# Minibinder mutations against a CREG-like beta-barrel protein

The target is a CREG-like beta-barrel domain-containing protein from Alphaproteobacteria.

Target sequence: MAETPNRENAKSPTAEMPAADKPKLLRDTDDDARALARKLLGDARHMALAVIDAETGFPAASRVLTGIDADGVPVILVSGLAGHTKALDSDPRCSLLAGETGKGDPLAHPRIMAQCLAQRITRDSEDYERIRKIFIARHHKAKLYVDFPDFRFYRLVPQSALLNGGFGRAFALSASELLAENRGKGEK

Starting binder sequence: MKTEKERELEKELKALFEEAIDLLRKRGFSAEANIIESLKDNIDDDDEEAIEALKELIAILESQ

The two are predicted to dock like this:
Amino acid sequence: MAETPNRENAKSPTAEMPAADKPKLLRDTDDDARALARKLLGDARHMALAVIDAETGFPAASRVLTGIDADGVPVILVSGLAGHTKALDSDPRCSLLAGETGKGDPLAHPRIMAQCLAQRITRDSEDYERIRKIFIARHHKAKLYVDFPDFRFYRLVPQSALLNGGFGRAFALSASELLAENRGKGEK
Amino acid sequence: MKTEKERELEKELKALFEEAIDLLRKRGFSAEANIIESLKDNIDDDDEEAIEALKELIAILESQ
Repeated sequence: MAETPNRENAKSPTAEMPAADKPKLLRDTDDDARALARKLLGDARHMALAVIDAETGFPAASRVLTGIDADGVPVILVSGLAGHTKALDSDPRCSLLAGETGKGDPLAHPRIMAQCLAQRITRDSEDYERIRKIFIARHHKAKLYVDFPDFRFYRLVPQSALLNGGFGRAFALSASELLAENRGKGEK
Repeated sequence: MKTEKERELEKELKALFEEAIDLLRKRGFSAEANIIESLKDNIDDDDEEAIEALKELIAILESQ
């Protein structure tokens, strides 16, 4: 639990609400927070992926290359033998962490954690070719292995996210806030 | 006449193909190893993009 820097500036007349009156540092979302969240997810070329490892009962984390589909949903291309892939097939709940650490205090840099449900995209899916094109456009080197029988795509569909904008600015975002790009619709 | 850079790229590319194919075969991925072997025949000896793609593939295979 982090302490707030300045407790407050205005006096409250009634004092029956102890410190539990403020959620810890979560702010109401606004257009700037939504734009930053979408930018962090959209610009990242790779992310940390956390999965539920049913065999051990521990969370497992790995680095994955990411693309973003037309709806703003992260997509990954992974080997069926990777531990994270086996975990996603057993339990689709996962999270993604994006945001560069930069110079200085790593906790001062903006980042986002999105909780997601993994959706496998099979080769006979109507979405497959579109997702394949999008992923290769960002990750050209994947042309070497994208068609391996053992490799598969997942869409990691966000359910919620926690955005840390730096300097004590934390926001909770819904799926609709992460995925609502209603201007200049992405082409397919 | 090859430059020194071209010879170095050629050696690196050969080593990366051998490593990728070996990793795939040791894990029972014969179809995937055959795909990589087929691509080897169709890639220029000094293809820097192929070098980087093979490095990415090997990193993925080693993370399993």

Every structure and effect described here is computed, and none comes from a binding measurement.

## Along the binder's helix 3

Round 1. What happens when the binder takes alanine 53 to valine and leucine 57 to valine?

Prediction: The pair is expected to reduce affinity sharply. In the starting design, these helix 3 residues both rest on the target's Leu144, with Ala53 also meeting Lys141 and Leu57 reaching Tyr145 and Phe148. The variant has no reliable pose. Valine may crowd the first site or underfill the second, and the starting design remains the running best.

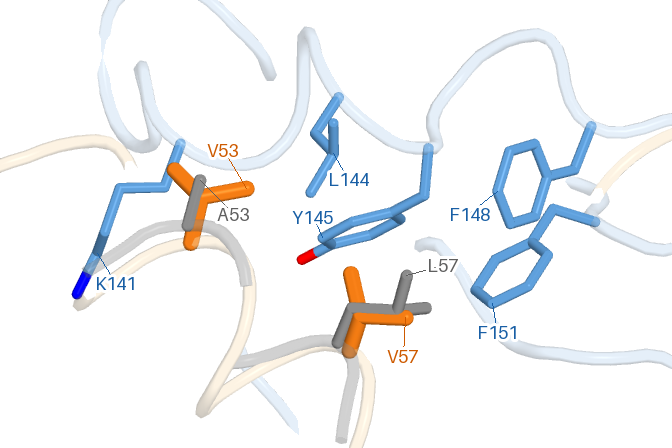
Alanine 53 to valine and leucine 57 to valine, overlaid on the earlier pose near target Lys141, Leu144, Tyr145 and Phe148, with old side chains gray, new ones orange and target residues blue. The close-ups each come from a single predicted structure, whose polar contacts are dashed; the text goes by what most predictions agree on, which may be fewer bonds.

Round 2. How does the binder fare with leucine 24 to methionine and glutamate 56 to arginine?

Prediction: This is a large predicted loss. Leu24, in helix 1, touches the target's Phe148, while Glu56 lies against its Leu65, Lys141 and Tyr145 and hydrogen-bonds to that tyrosine. Arginine beside a lysine could be repelled, but the variant's placement is uncertain and the methionine may also contribute.

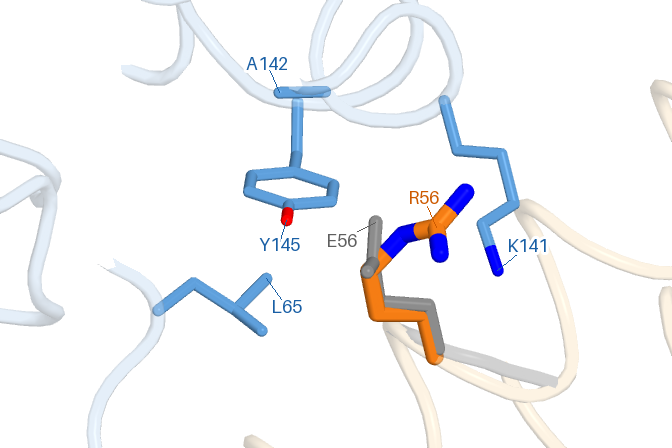
Glutamate 56 to arginine, overlaid on the earlier pose beside target Leu65, Lys141 and Tyr145.

Round 3. What about glutamate 49 to arginine with leucine 54 to glycine, both in helix 3?

Prediction: The variant underperforms badly in silico. Glu49 only grazes the target's His140, whereas Leu54 sits against its Leu144. No dependable binding mode emerges. Glycine removes a hydrophobic side chain and tends to loosen helices, though its effect cannot be separated from the charge reversal.

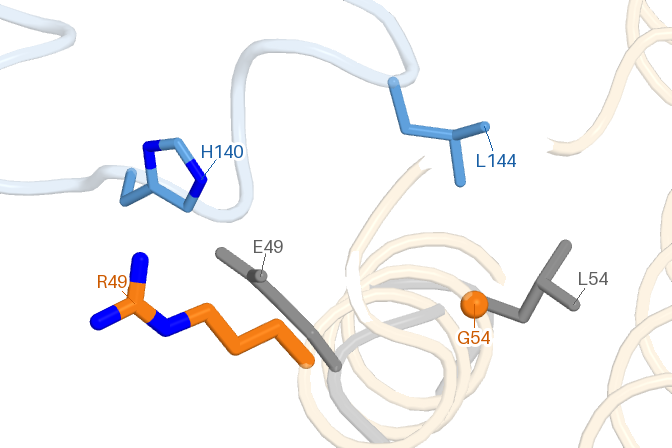
Glutamate 49 to arginine and leucine 54 to glycine, with target His140 and Leu144.

Round 4. What does glutamate 52 to histidine do on its own in helix 3?

Prediction: It is computed to be strongly unfavorable. Glu52 merely brushes the target's Lys141, yet the variant has no convincing pose. So faint a contact does not explain the result, although a negative charge near that lysine may matter.

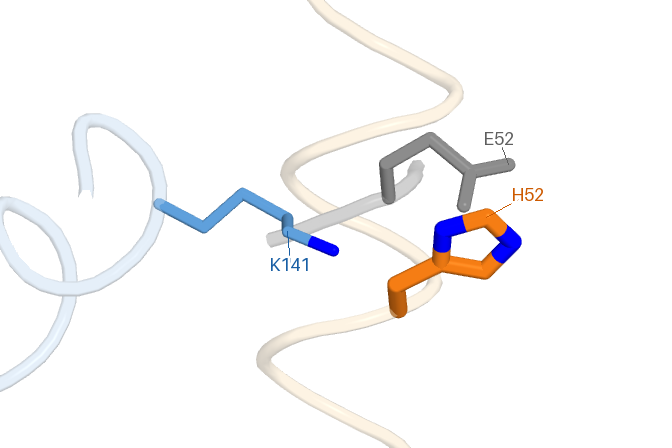
Glutamate 52 to histidine, near target Lys141.

## The surface facing the target's Leu144 and Phe148

Round 5. How do the binder mutations glutamate 32 to phenylalanine and glutamate 52 to tyrosine compare with the running best?

Prediction: They bring a steep predicted loss. Glu32, in helix 2, lies against the target's Phe148 and Pro149 and hydrogen-bonds to the backbone of Asp150. Phenylalanine's side chain cannot make that bond, and tyrosine removes the charge near the target's Lys141. Either could explain why the complex is left unresolved.

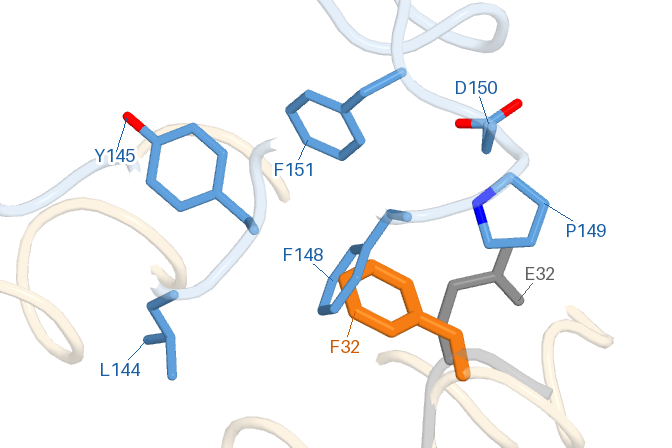
Glutamate 32 to phenylalanine, overlaid on the earlier pose near target Phe148, Pro149 and Asp150.

Round 6. What follows from the binder's alanine 53 to tyrosine?

Prediction: Affinity is expected to fall greatly. Ala53 fits against the target's Lys141 and Leu144, and with tyrosine no trustworthy arrangement is found. Together with the valine variant, this suggests little room for more than a methyl group.

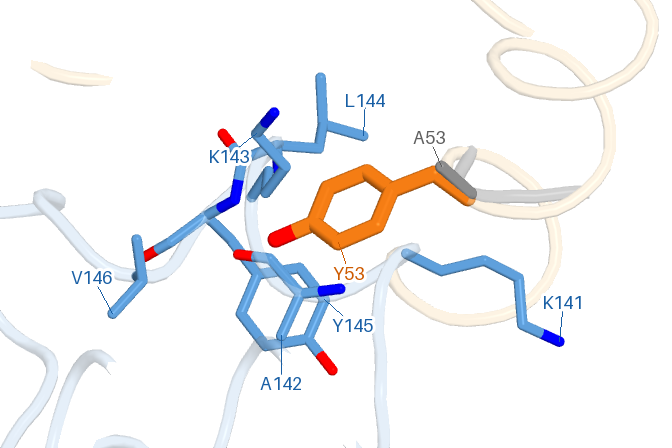
Alanine 53 to tyrosine, overlaid on the earlier pose against target Lys141, Leu144 and Tyr145.

Round 7. What if the binder carries glutamate 32 to lysine and glutamate 52 to glutamine?

Prediction: This combination underperforms by a wide margin in silico. Lysine might seem a natural partner for the target's Asp150, but glutamate's bond was to the backbone there, and lysine cannot accept a hydrogen bond. Glutamine also removes the charge near the target's Lys141. Without a credible pose, the cause stays open.

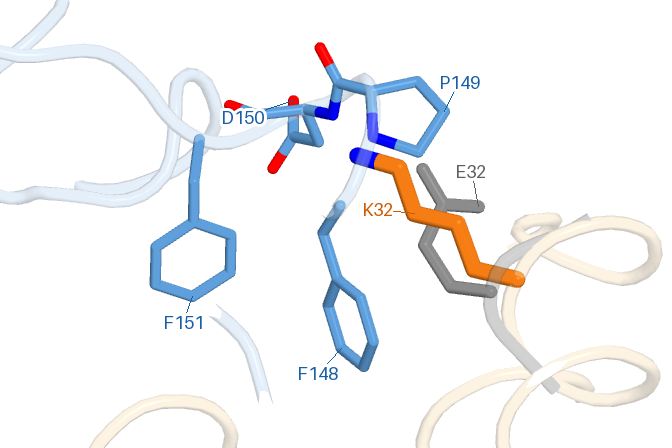
Glutamate 32 to lysine, overlaid on the earlier pose near target Phe148, Pro149 and Asp150.

Round 8. What comes of isoleucine 36 to leucine and leucine 39 to isoleucine in helix 2?

Prediction: The swap is expected to enhance affinity. Position 36 keeps its contact with the target's Leu144 but gives up Phe148, while position 39 goes from skimming Leu144 to packing against it. Moving the side-chain branches probably improves the fit around that leucine without changing hydrophobic character. Both mutations enter the running best and share the credit.

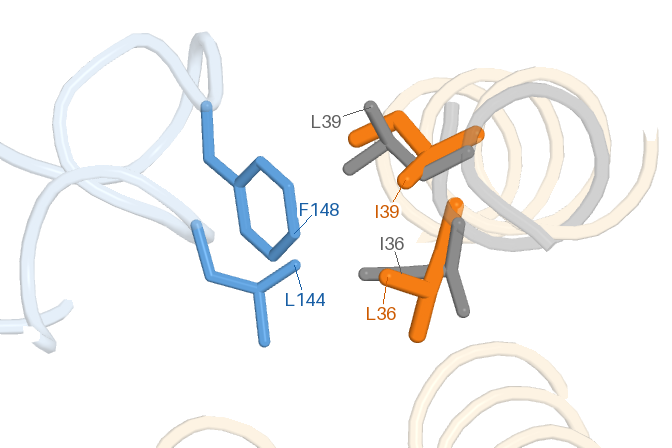
Isoleucine 36 to leucine and leucine 39 to isoleucine, with target Leu144 and Phe148.

Round 9. How does the binder respond to glutamate 32 to isoleucine with isoleucine 60 to threonine?

Prediction: The pair is computed to be highly unfavorable. Isoleucine at 32 cannot keep the side-chain bond to the target's Asp150 backbone. Ile60, in helix 3, lies against the target's Tyr145 and Phe151, rings that a smaller, polar threonine probably suits less well. The variant cannot be placed reliably.

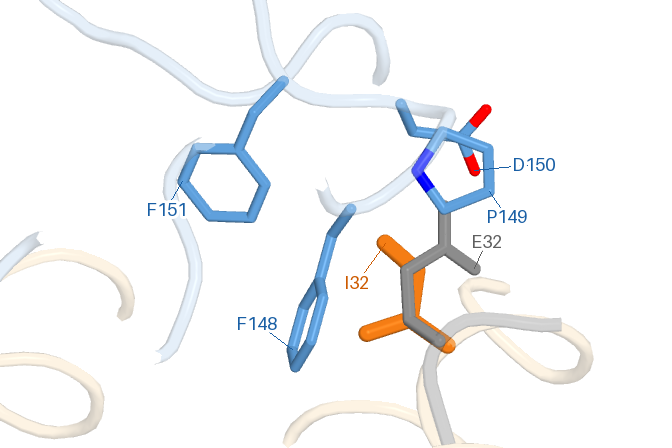
Glutamate 32 to isoleucine, with target Phe148, Pro149 and Asp150.

Round 10. What is the effect of leucine 24 to alanine and leucine 54 to phenylalanine in the binder?

Prediction: A major predicted loss follows. These leucines meet the target's Phe148 and Leu144, respectively, and the variant has no well-defined pose. Shrinking one and enlarging the other could disturb the interface or the packing between the binder's own helices.

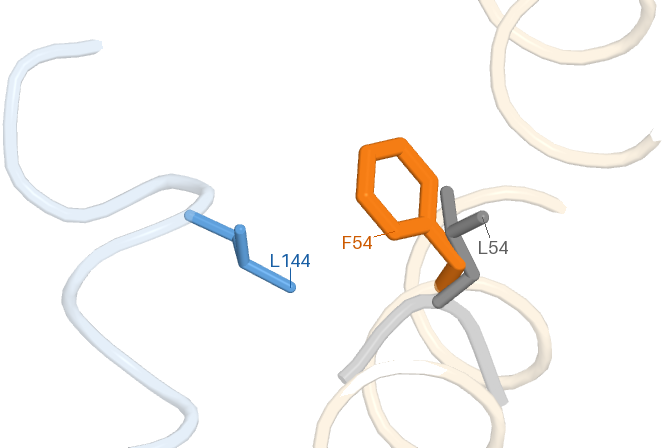
Leucine 54 to phenylalanine, beside target Leu144.

Round 11. What about the binder's glutamate 32 to leucine alone?

Prediction: It is expected to reduce affinity severely. No secure pose replaces the one in which Glu32 meets the target's Phe148, Pro149 and Asp150. This isolates position 32 and suggests that hydrophobic bulk cannot substitute for its hydrogen bond.

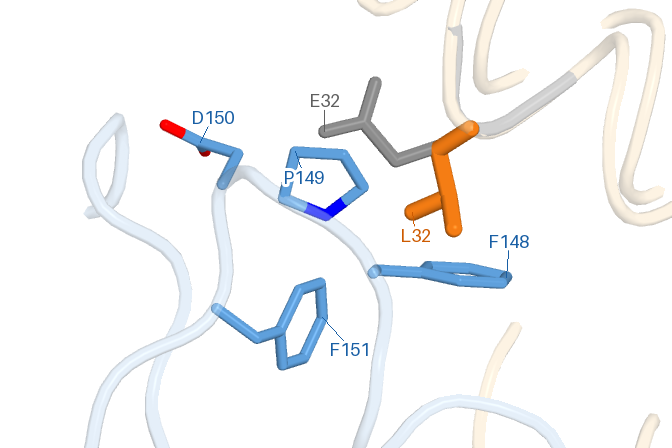
Glutamate 32 to leucine, overlaid on the earlier pose near target Phe148, Pro149 and Asp150.

Round 12. And the binder's glutamate 32 to serine?

Prediction: Serine outperforms the running best in silico. It lets go of the target's Pro149, keeps Phe148 and the Asp150 backbone bond, and adds a hydrogen bond to the Asp150 side chain. A small hydroxyl probably suits this spot because it preserves bonding while removing a negative charge beside the aspartate.

Elsewhere, binder Phe29 gains contact with target Ser79, Leu36 with Phe148 and Leu57 with Phe151, while Leu24 loses Phe148. Ser32 is carried forward.

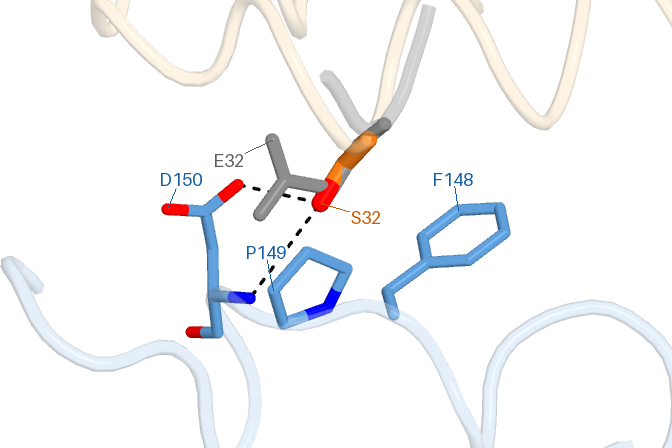
Glutamate 32 to serine, with target Phe148, Pro149 and Asp150.

## Helix 3 near the target's Phe151

Round 13. What does the binder's leucine 61 to proline do?

Prediction: It is computed to be very unfavorable. Leu61 makes only glancing contact with the target's Phe151, so the lack of a reliable pose more likely reflects the backbone. Proline can disrupt a helix and may displace neighbors such as the binder's Ile60.

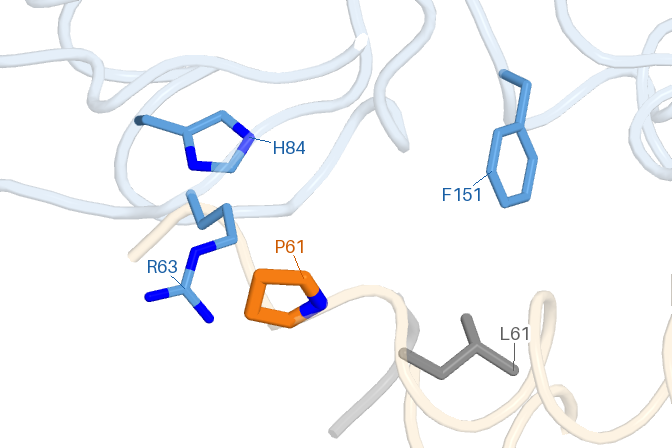
Leucine 61 to proline, overlaid on the earlier pose near target Arg63, His84 and Phe151.

Round 14. How does the binder's leucine 57 to alanine fare?

Prediction: The result is a large predicted loss. Leu57 spans the target's Leu144, Tyr145, Phe148 and Phe151, whereas alanine reaches only Tyr145. Binder Ile43 picks up target Leu144 and Leu61 picks up Phe151, but Phe29 loses Ser79, Ser32 loses Phe148 and Leu36 loses Leu144. As the valine variant hinted, this hydrophobic patch seems to need leucine's reach.

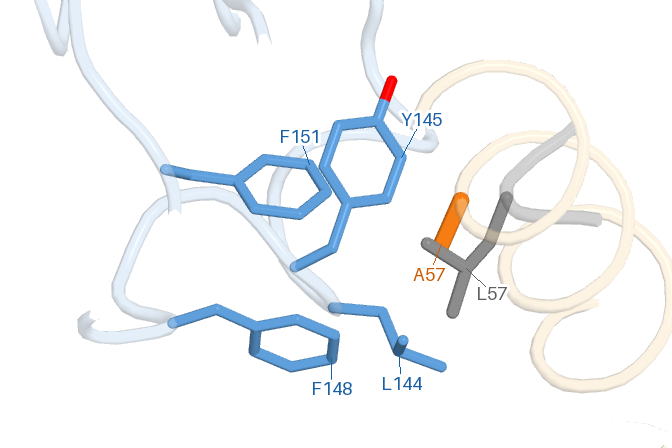
Leucine 57 to alanine, with target Leu144, Tyr145, Phe148 and Phe151.

## Around the target's Leu81 and Leu144

Round 15. What happens with arginine 27 to phenylalanine in helix 1 and phenylalanine 29 to methionine in the following loop?

Prediction: The pair yields a predicted gain. Arg27 hardly reached the target's Leu81, while Phe27 rests against it. Met29 keeps the target's Leu81 and Asp150 but gives up Ser79, and binder Leu24 regains Phe148. Better hydrophobic cover for Leu81 is a plausible reason, though neither mutation is tested alone. Both join the running best.

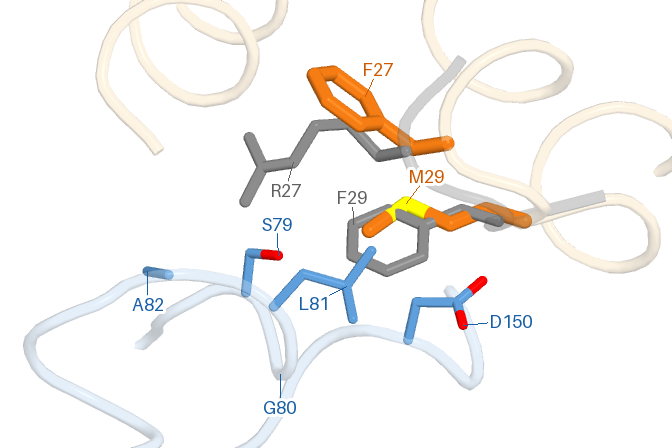
Arginine 27 to phenylalanine and phenylalanine 29 to methionine, with target Ser79, Leu81 and Asp150.

Round 16. What about leucine 36 to isoleucine with leucine 54 to tyrosine in the binder?

Prediction: Affinity is expected to drop substantially. Tyr54 still touches the target's Leu144, but position 36 loses it and keeps only Phe148. Binder Ile39 also loses Leu144, and Leu24 and Leu57 lose Phe148. Since the starting design accommodates Ile36, the bulky tyrosine is a suspect, but the two effects are not separated.

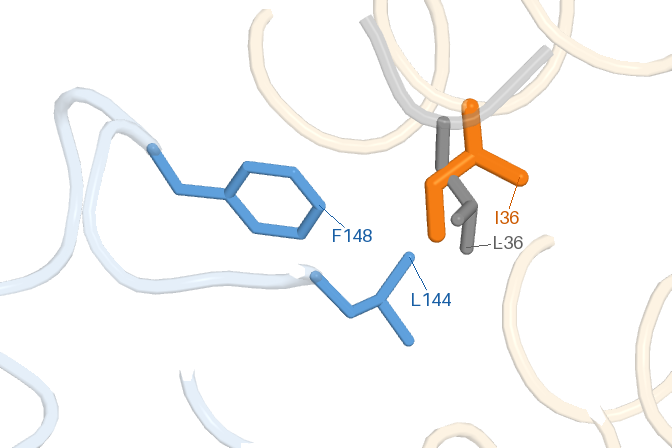
Leucine 36 to isoleucine, with target Leu144 and Phe148.

Round 17. How do leucine 61 to tyrosine and glutamine 64 to histidine affect the binder's C-terminal end?

Prediction: The variant heavily underperforms in silico. Leu61 has no persistent target contact in the running best, whereas Tyr61 meets the target's Leu81 and Phe151 and hydrogen-bonds to Asp150. Position 64 trades the target's Ala82 for Leu81. These new contacts do not explain the loss, and neither mutation is kept.

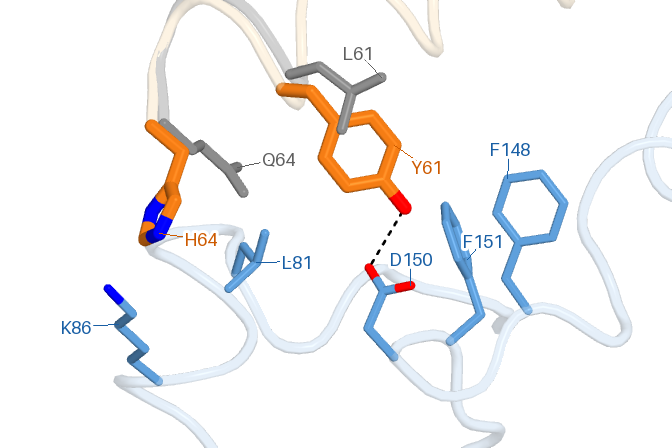
Leucine 61 to tyrosine and glutamine 64 to histidine, with the old binder overlaid on the new pose near target Leu81, Asp150 and Phe151.

## The resulting design

The overall best comes from round 15 and carries Phe27, Met29, Ser32, Leu36 and Ile39. It far outperforms the starting design in silico, and its interface is predicted with confidence.

Final binder sequence: MKTEKERELEKELKALFEEAIDLLRKFGMSASANILESIKDNIDDDDEEAIEALKELIAILESQ

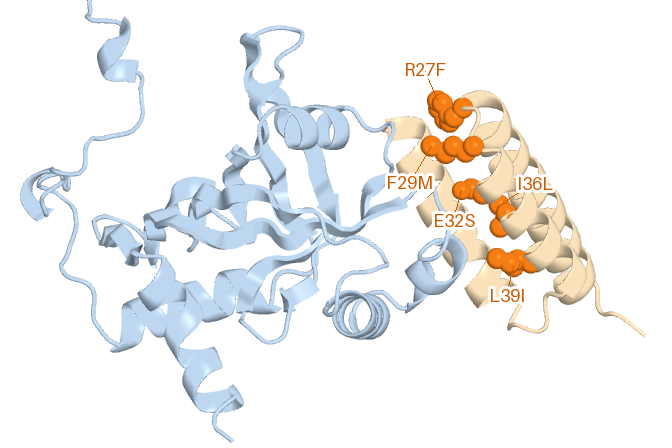
The whole final complex, with the target pale blue, the binder pale orange and side chains that differ from the start as orange spheres.

## What this target wants from a binder

The predictions favor aliphatic side chains around the target's Leu144, Tyr145, Phe148 and Phe151. Binder Leu57 spans this patch, supported by Leu36, Ile39 and Leu54 on Leu144, by Leu24, Ile35 and Leu36 on Phe148, and by Ile60 on Tyr145 and Phe151. Binder Phe27 and Met29 extend the hydrophobic cover to the target's Leu81.

The favored polar contacts come from a small hydroxyl at binder position 32, bonding to the target's Asp150, and from glutamate at 56, which in the final model forms a salt bridge with Lys141 and a hydrogen bond to Tyr145. Binder position 53 appears to need a small residue, and 52 fares best as glutamate despite its faint contact.

Single mutations argue against leucine at binder position 32, histidine at 52, tyrosine at 53, alanine at 57 and proline at 61. Paired mutations warn, less specifically, against replacing Leu24, Leu54, Glu56 or Ile60, and show that added contacts at the rim need not improve predicted affinity.